The starting design is a nanobody modelled against bS18, a protein of the bacterial small ribosomal subunit, where it sits across a helical stretch and the neighbouring loops.

Target: MNKKSGRDSGLAMPKRRKSDPLVAAKIEFVDYKDVNLLRKFLSESGKILPARITGTSRTNQRMITKAIKRARAIGLLPFSGNS

Starting nanobody: QVQLVETGGGLVQAGGSLRLSCAASGRSISNYYMAWFRQAPGTEREFVALIESSGSTLYADSVKGRFVISRDNDKNMAYLQMNSLKSEDTAIYYCGAMLDDDDDGSSSGPRWQYWGQGTQVTVSS

Structure prediction before any mutation:
């Protein structure tokens, strides 16, 4: 089966540093106005996805979370449960 | 719990300056985001400026370099210094307060909880 890089079908477990999306994109600073980037770290209901799901490092998760909270505060992203 | 009252609005010539004040009562604002939003007739309310409890600031692109948000937690005040005013800045300006959530990655956070009644700013050309 062509599968995702040795993952079982049905569950995707994010790789640690090797799969960090910010490291892969060489992003050192997260722009809170880049809503397309930030949405990749949100669930369908607008909740912030855990780092183990996205593969994001602990440091980068804090940076993403701060950017999302700023984007929500200024109206660029919804707060969770605003569907 | 928190009441917000805006003052300092008025009529001003283009190129002029105004300073808006937001007086908070009921609770200390030291743990709150404070922000200014504005709304012109026929438009949606838009973000102007935000100051976090840490003192970090964010600005809408349309006002960056012209407006300065500040806070004085000892006086329970937030301010918006508006310089180089343009006719496009004409609006009702609202002060808002939202609890600054310090968690390390919570999936949710507080919403804008408190709003003032607004103060009119009119910029004549």
């Amino acid at each position: 089966m062509n599968k995702k890089s040795g993952r079982d079908s049905g569950l995707a477990m994010p790789k640690r540093r090797k799969s960090d999306p910010l490291v892969a994109a060489k992003i050192e600073f997260v722009d809170y106005k880049d809503v397309n980037l930030l949405r990749k770290f949100l669930s369908e209901s607008g909740k912030i996805l855990p780092a183990r799901i996205t593969g994001t490092s602990r440091t980068n998760q804090r940076m993403i979370t701060k950017a999302i909270k700023r984007a929500r505060a200024i109206g660029l992203l919804p707060f969770s449960g605003n569907s | 719990q928190v009441q917000l009252v805006e003052t300092g609005g008025g009529l001003v010539q283009a190129g002029g300056s105004l300073r808006l004040s937001c007086a908070a009562s009921g609770r200390s604002i030291s743990n709150y985001y404070m922000a200014w939003f504005r709304q012109a007739p026929g438009t949606e309310r838009e973000f102007v400026a935000l100051i976090e409890s840490s003192g970090s600031t964010l600005y809408a692109d349309s006002v960056k370099g012209r407006f300065v948000i500040s806070r004085d937690n000892d006086k329970n005040m937030a301010y918006l210094q508006m310089n180089s005013l343009k006719s496009e800045d004409t609006a009702i300006y609202y002060c808002g307060a939202m609890l600054d959530d310090d968690d390390d990655g919570s999936s949710s956070g507080p919403r804008w909880q408190y709003w003032g009644q607004g103060t009119q700013v009119t910029v004549s050309s």

Residues are numbered sequentially along each chain, not by an antibody scheme. All structures and changes in binding here are predictions, not measurements.

The binder's Tyr33 (CDR1), Met98 and Trp112 (both CDR3) gather around the target's Ala73, while framework Phe47 rests on Ile74. In CDR2, Leu58 lies against the target's Tyr32 and Arg70. Salt bridges link binder Glu52 to Arg70, Asp61 to Lys33, and both Asp101 and Asp103 to Lys69. Further along CDR3, Ser107 meets the target's Lys47, and Arg111 reaches its C-terminal tail.

## Positions 109 and 111

With Gly109Leu and Arg111Val in CDR3, the variant ranks worse than the starting design. Gly109 only grazes the target's Arg72, but Arg111 lies against Phe79 and hydrogen-bonds to Asn82 and the Ser80 backbone. A valine side chain cannot make those bonds. No reliable pose emerges, and either substitution could be responsible.

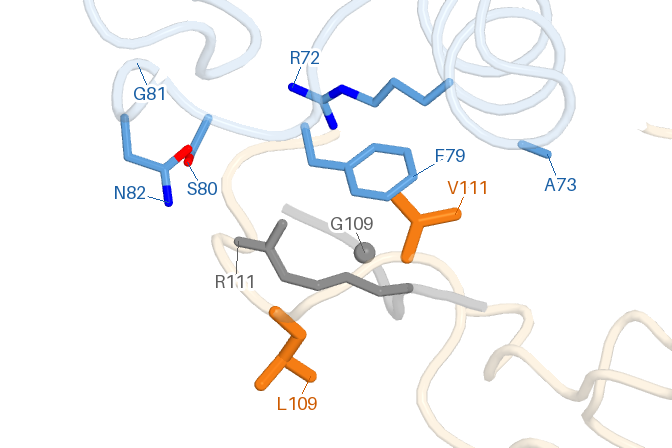
Arg111Val and Gly109Leu near target Arg72, Phe79, Ser80 and Asn82, with old side chains gray, new ones orange and target residues blue. These views use one predicted model apiece and draw its polar contacts as dashes; the text counts only contacts that most of the models share.

## Positions 107 and 111

Ser107Asp together with Arg111Leu ranks worse. An aspartate might seem a natural partner for the target's Lys47, which Ser107 touches, but the model cannot place this variant with confidence. Leucine lacks arginine's hydrogen-bonding tip, a possible cost that this pair does not isolate.

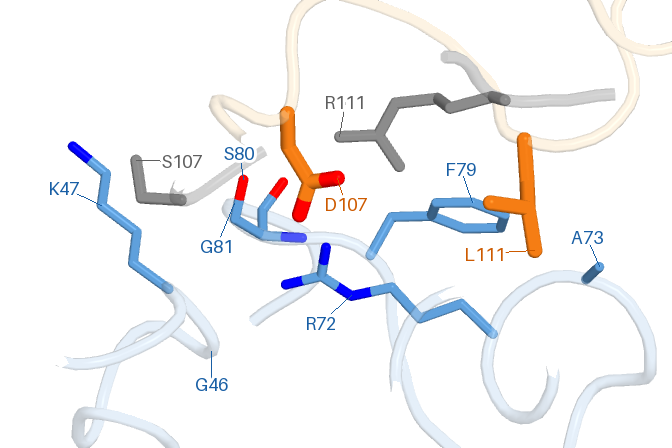
Arg111Leu and Ser107Asp laid onto the earlier pose, near target Lys47, Phe79 and Ser80.

## Positions 56 and 111

Combining Ser56Met in CDR2 with Arg111Tyr gives a variant that ranks worse. Ser56 just brushes the target's Arg70, so it has little contact to lose, whereas Arg111 has several partners in the tail. The new pose is too uncertain to show what either replacement does.

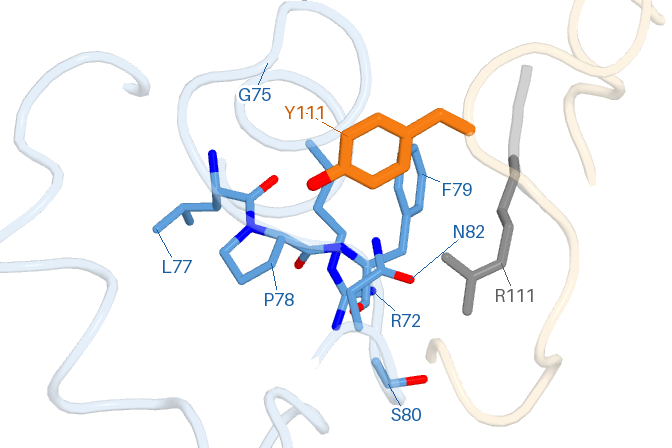
Arg111Tyr laid onto the earlier pose, near target Phe79, Ser80 and Asn82.

## Position 33

Tyr33Phe on its own ranks worse. The tyrosine rests on the target's Ala73, and phenylalanine keeps the ring while dropping only the hydroxyl. Even so, no dependable pose is found, which the original contact does not explain.

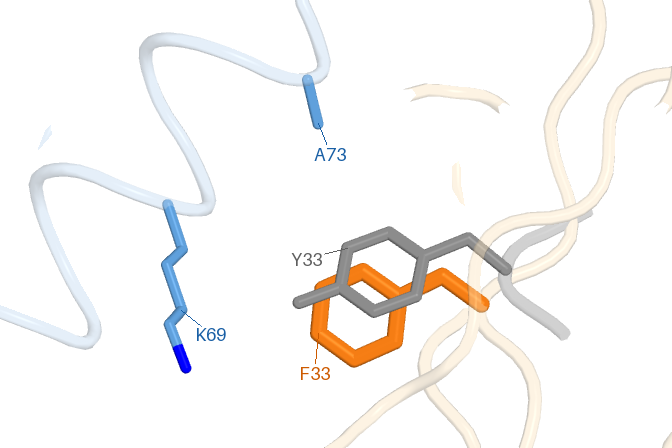
Tyr33Phe beside target Lys69 and Ala73.

## Position 111

Made alone, Arg111Tyr ranks worse and leaves the binder's placement uncertain. This isolates the position: the substitution is harmful without any help from Ser56Met. A tyrosine ring could plausibly lie against the target's Phe79, but probably cannot reproduce the hydrogen bonding of arginine's long, flexible side chain.

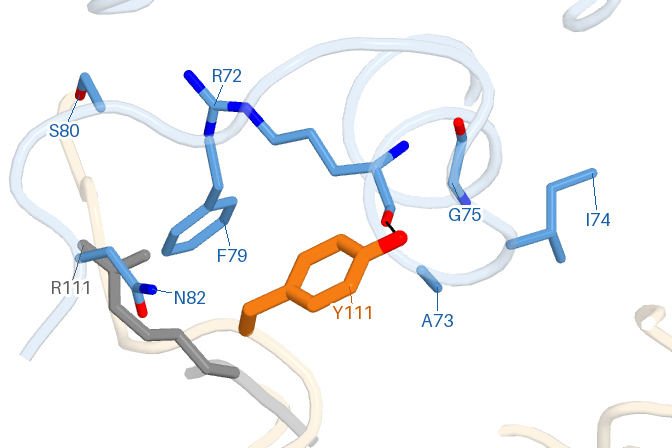
Arg111Tyr among target Arg72, Phe79, Ser80 and Asn82.

## Positions 106 and 111

The variant carrying Ser106Ile and Arg111Leu ranks worse. Ser106 sits at the edge of contact with the target's Ile48, where isoleucine could offer hydrophobic surface, but there is no trustworthy pose to confirm it. Losing Arg111 is again a likely contributor.

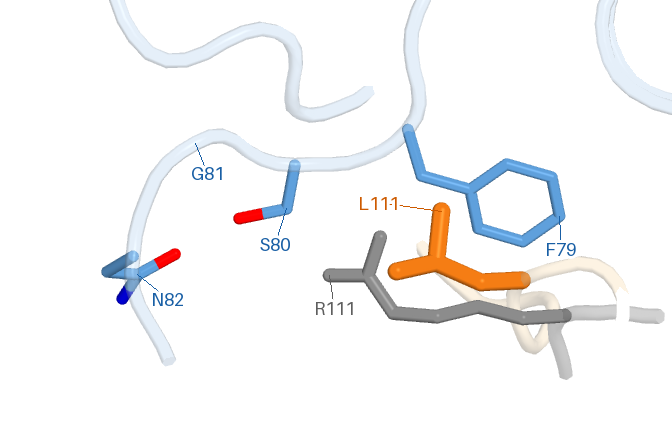
Arg111Leu near target Phe79, Ser80 and Asn82.

## Positions 104 and 107

Asp104Pro with Ser107Asn, both in CDR3, ranks about the same. Pro104 meets the target's Arg62, whereas the aspartate has no steady partner. Asn107 keeps the Lys47 contact and adds packing and a backbone hydrogen bond at Ile48, while binder Asp100 gains a salt bridge to Lys66. These additions bring no clear predicted benefit, so the starting design remains the best design so far.

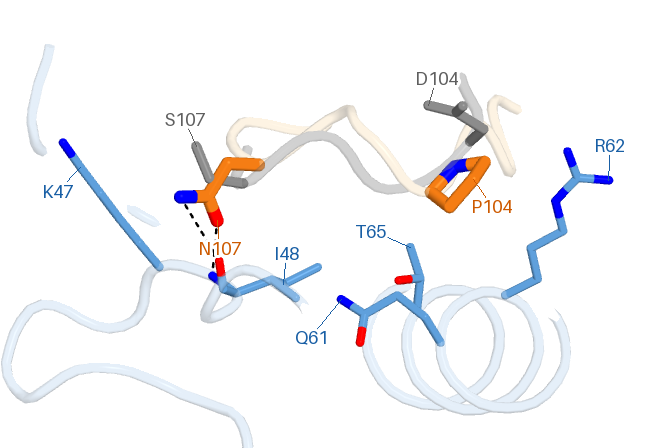
Ser107Asn and Asp104Pro near target Lys47, Ile48 and Arg62.

## Positions 110 and 111

When Pro110Tyr accompanies Arg111Asp, the design ranks worse. Pro110 skims the target's Phe79, but without a credible pose we cannot tell whether tyrosine gets closer. Aspartate both shortens residue 111 and reverses its charge, which could mask any benefit next door.

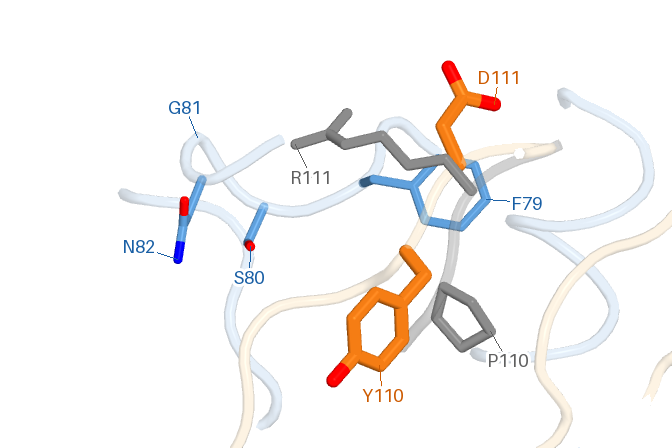
Arg111Asp and Pro110Tyr near target Phe79, Ser80 and Asn82.

## Positions 58 and 111

Leu58Phe plus Arg111Asp ranks worse, and the model does not settle on a pose. Leu58 fits against the target's Tyr32 and Arg70, where a larger ring might crowd. Because Arg111 and its hydrogen bonds go too, this says little about position 58 itself.

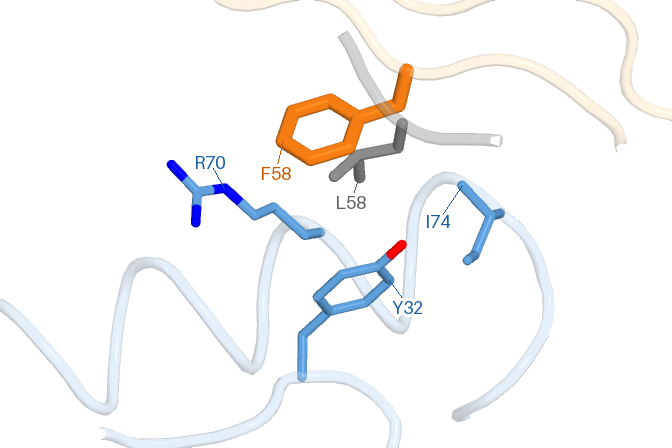
Leu58Phe beside target Tyr32, Arg70 and Ile74.

## Positions 102 and 110

Asp102Lys and Pro110Phe in CDR3 produce a variant that ranks far better. Where proline hardly reaches the target's Phe79, Phe110 packs against both that ring and Lys69. Lys102 only grazes Lys69, replacing an aspartate with no steady contact. Elsewhere, binder Asp100 forms a salt bridge with Lys69, the Gly105 backbone hydrogen-bonds to Arg72, and Glu52 packs against Arg70.

The new ring is the more obvious explanation, since it can cover both an aromatic neighbour and the hydrocarbon stem of a lysine, but the two substitutions are not separated. Both carry forward in the best design so far.

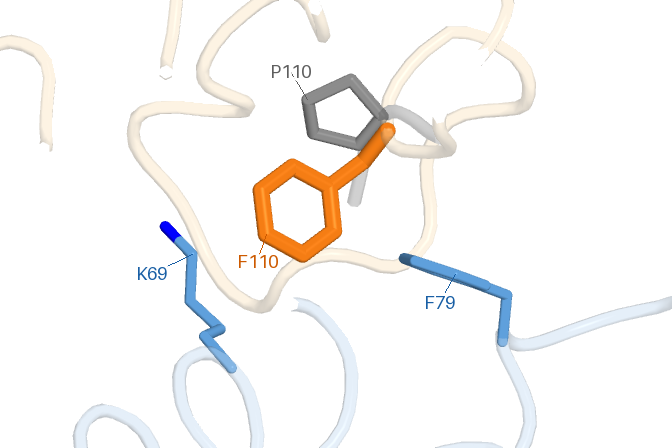
Pro110Phe beside target Lys69 and Phe79.

## Positions 110 and 112

Introducing Phe110Val and Trp112Met ranks worse than the best design so far. Val110 makes no steady contact. Met112 keeps the target's Phe79 and reaches Ser83, but gives up tryptophan's packing and backbone hydrogen bond at Ala73. The pose shifts, creating contacts with Lys69, Ile74 and Ile48 while breaking the salt bridge from binder Asp61 to Lys33. The two aromatic residues together probably help hold the binder in position.

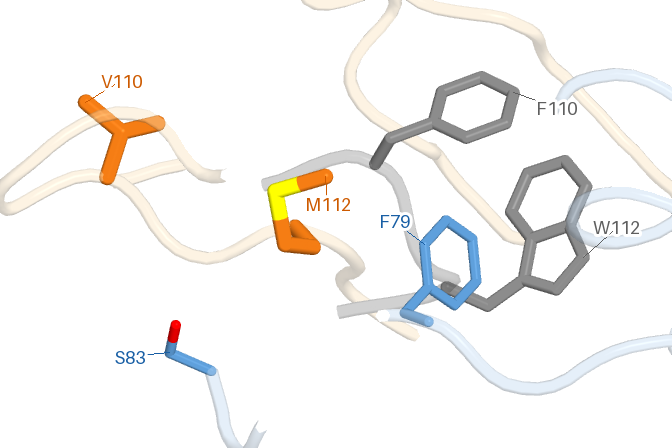
Trp112Met and Phe110Val near target Phe79 and Ser83, with the old binder laid onto the new pose.

## Positions 100 and 110

With Asp100Leu and Phe110Ile, the design ranks far worse and has no reliable pose. Both original residues engage the target's Lys69, Asp100 through charge and Phe110 through packing. Removing the salt bridge and the ring at once may leave this part of CDR3 poorly anchored.

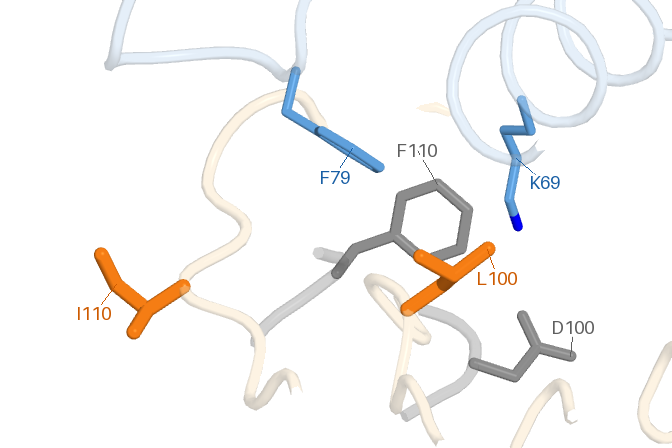
Phe110Ile and Asp100Leu laid onto the earlier pose, near target Lys69 and Phe79.

## Position 106

Ser106Asn ranks better. In the current pose, the serine only brushes the target's Ser80, whereas asparagine lies against Lys47 and Ile48 and hydrogen-bonds to the Ile48 backbone. An amide suits an exposed stretch of backbone, and this attachment appears to outweigh the loss of a hydrogen bond from the binder's Asp103 backbone to Lys69. Asn106 joins the best design so far.

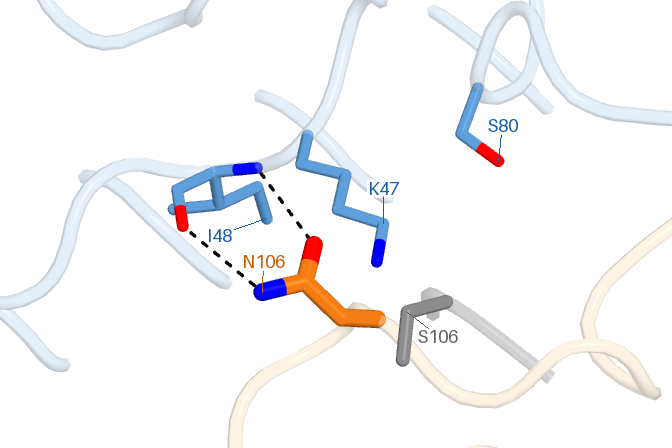
Ser106Asn with target Lys47, Ile48 and Ser80.

## Positions 33 and 98

Tyr33Phe paired with Met98Asp ranks far worse. Tyr33 and Met98 both rest on the target's Ala73, and Met98 also touches Phe79. Aspartate would put a charge into this nonpolar patch, a plausible cause, although the pose is uncertain and the accompanying substitution prevents firm attribution.

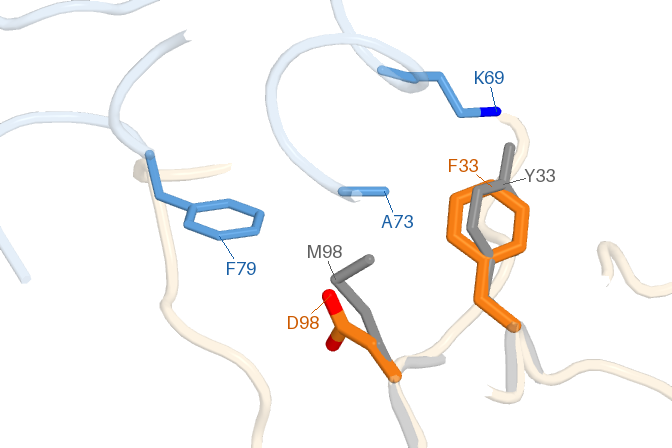
Tyr33Phe and Met98Asp laid onto the earlier pose, near target Lys69, Ala73 and Phe79.

## Positions 33 and 58

Together, Tyr33Phe and Leu58Val rank better. Phe33 rests on the target's Ala73 just as tyrosine does. Val58 retains Tyr32 and Arg70 and adds Ile74, which binder Leu50 now reaches too. Phe110 gains contact with Arg72, while Glu52 loses its packing on Arg70 but keeps the salt bridge.

The smaller valine may let CDR2 settle closer to Ile74. Tyr33Phe alone ranks worse in the starting design, so its effect either depends on its surroundings or is outweighed here. Both substitutions are kept in the best design so far.

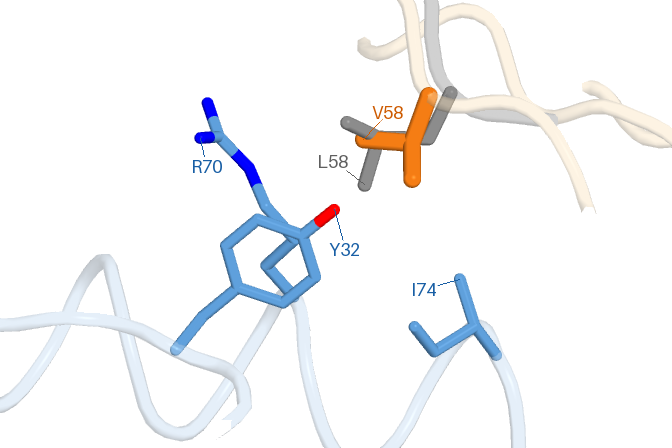
Leu58Val beside target Tyr32, Arg70 and Ile74.

## Positions 106 and 110

The combination of Asn106Leu and Phe110Gly ranks worse. Leu106 touches the target's Pro50 instead of Lys47 and Ile48, forfeiting the backbone hydrogen bond. Gly110 scarcely reaches Phe79, whereas the ring spans Lys69, Arg72 and Phe79. The bond from the binder's Gly105 backbone to Arg72 also disappears, and any of these losses could contribute.

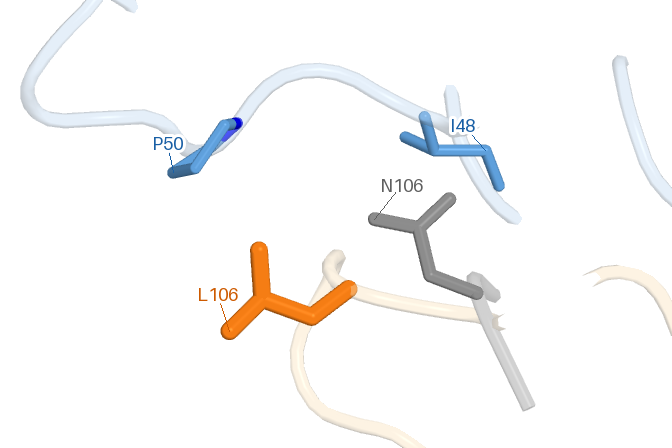
Asn106Leu near target Ile48 and Pro50, with the old binder laid onto the new pose.

## Position 110

As a single substitution, Phe110Tyr ranks worse. Tyrosine still packs against the target's Lys69 and Phe79 and adds a hydrogen bond to the Lys69 backbone, but no longer packs on Arg72. An extra hydrogen bond need not help: the hydroxyl may give up water or constrain the ring at a cost the bond does not repay.

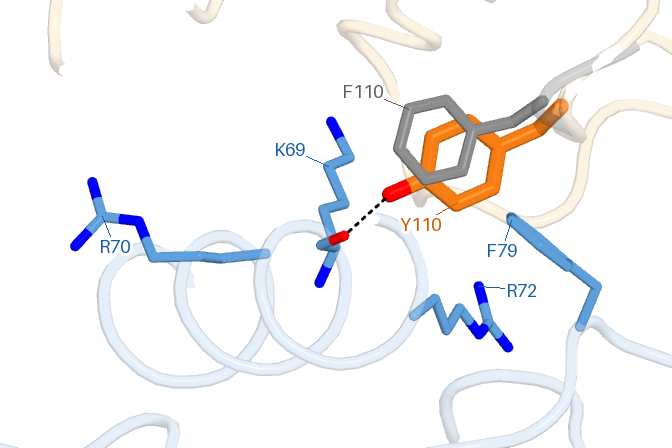
Phe110Tyr among target Lys69, Arg70, Arg72 and Phe79.

## Position 52

Changing CDR2 by Glu52Asp gives a variant that ranks far worse. Glutamate forms a salt bridge with the target's Arg70, while aspartate, one methylene shorter, merely brushes Lys66. Binder Leu50 and Val58 also lose Ile74, though Phe33 gains Lys69. The charge is unchanged, so reach seems to be what matters, with the bridge perhaps steadying the neighbouring packing.

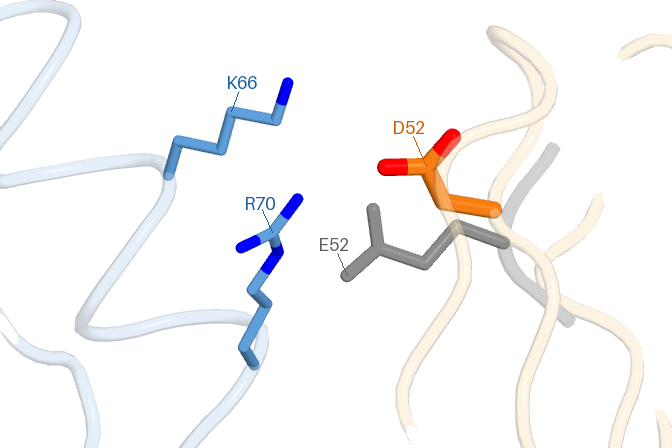
Glu52Asp near target Lys66 and Arg70.

## Positions 110 and 111 as a pair

Phe110Tyr with Arg111Tyr ranks far worse. Tyr110 covers the target's Lys69, Arg72 and Phe79 and bonds to the Lys69 backbone, so lost Arg72 packing cannot be the whole explanation for tyrosine's poor showing there. Tyr111 keeps Phe79 but loses the hydrogen bond to the Ser80 backbone. The drop exceeds that of Phe110Tyr alone, which supports a role for arginine beyond packing.

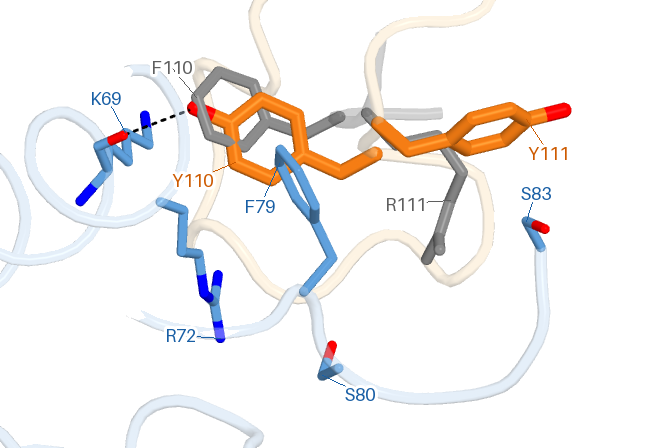
Phe110Tyr and Arg111Tyr near target Lys69, Arg72, Phe79 and Ser80.

## What the predictions favor

The overall best design carries Tyr33Phe, Leu58Val, Asp102Lys, Ser106Asn and Pro110Phe. It ranks far better than the start, and its interface is predicted with confidence.

Final nanobody: QVQLVETGGGLVQAGGSLRLSCAASGRSISNYFMAWFRQAPGTEREFVALIESSGSTVYADSVKGRFVISRDNDKNMAYLQMNSLKSEDTAIYYCGAMLDDKDDGNSSGFRWQYWGQGTQVTVSS

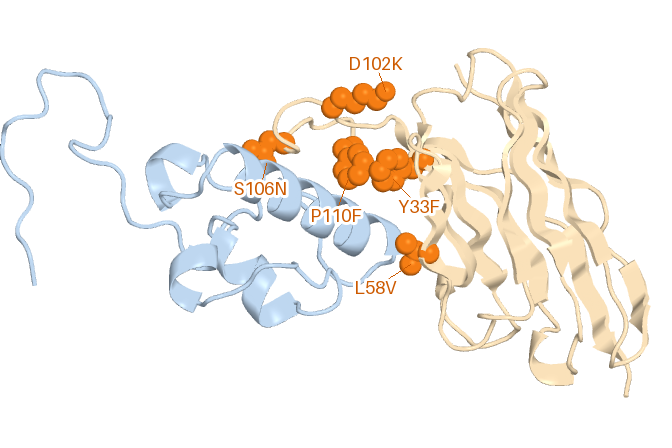
The whole final complex, with the target pale blue, the binder pale orange and side chains that differ from the start as orange spheres.

The predictions favor nonpolar cover for the target's Ala73, Ile74 and Phe79. Binder Phe33, Met98 and Trp112 surround Ala73, with tryptophan also bonding to its backbone, while Phe47, Leu50 and the compact Val58 meet Ile74. At position 110, phenylalanine is the preferred ring, spanning Lys69, Arg72 and Phe79.

Around this core, they favor acids that reach the target's basic residues: Glu52 to Arg70, Asp100 to Lys69 and Asp61 to Lys33. They also favor hydrogen bonds to the target's loop backbones, from Asn106 to Ile48 and from Arg111 to Ser80.

The clearest things to avoid are shortening Glu52, adding a hydroxyl to Phe110 and replacing Arg111, which ranks worse in every variant that does so. Evidence from paired substitutions also cautions against a charge at 98, smaller side chains at 110 and 112, and nonpolar residues at 100 and 106.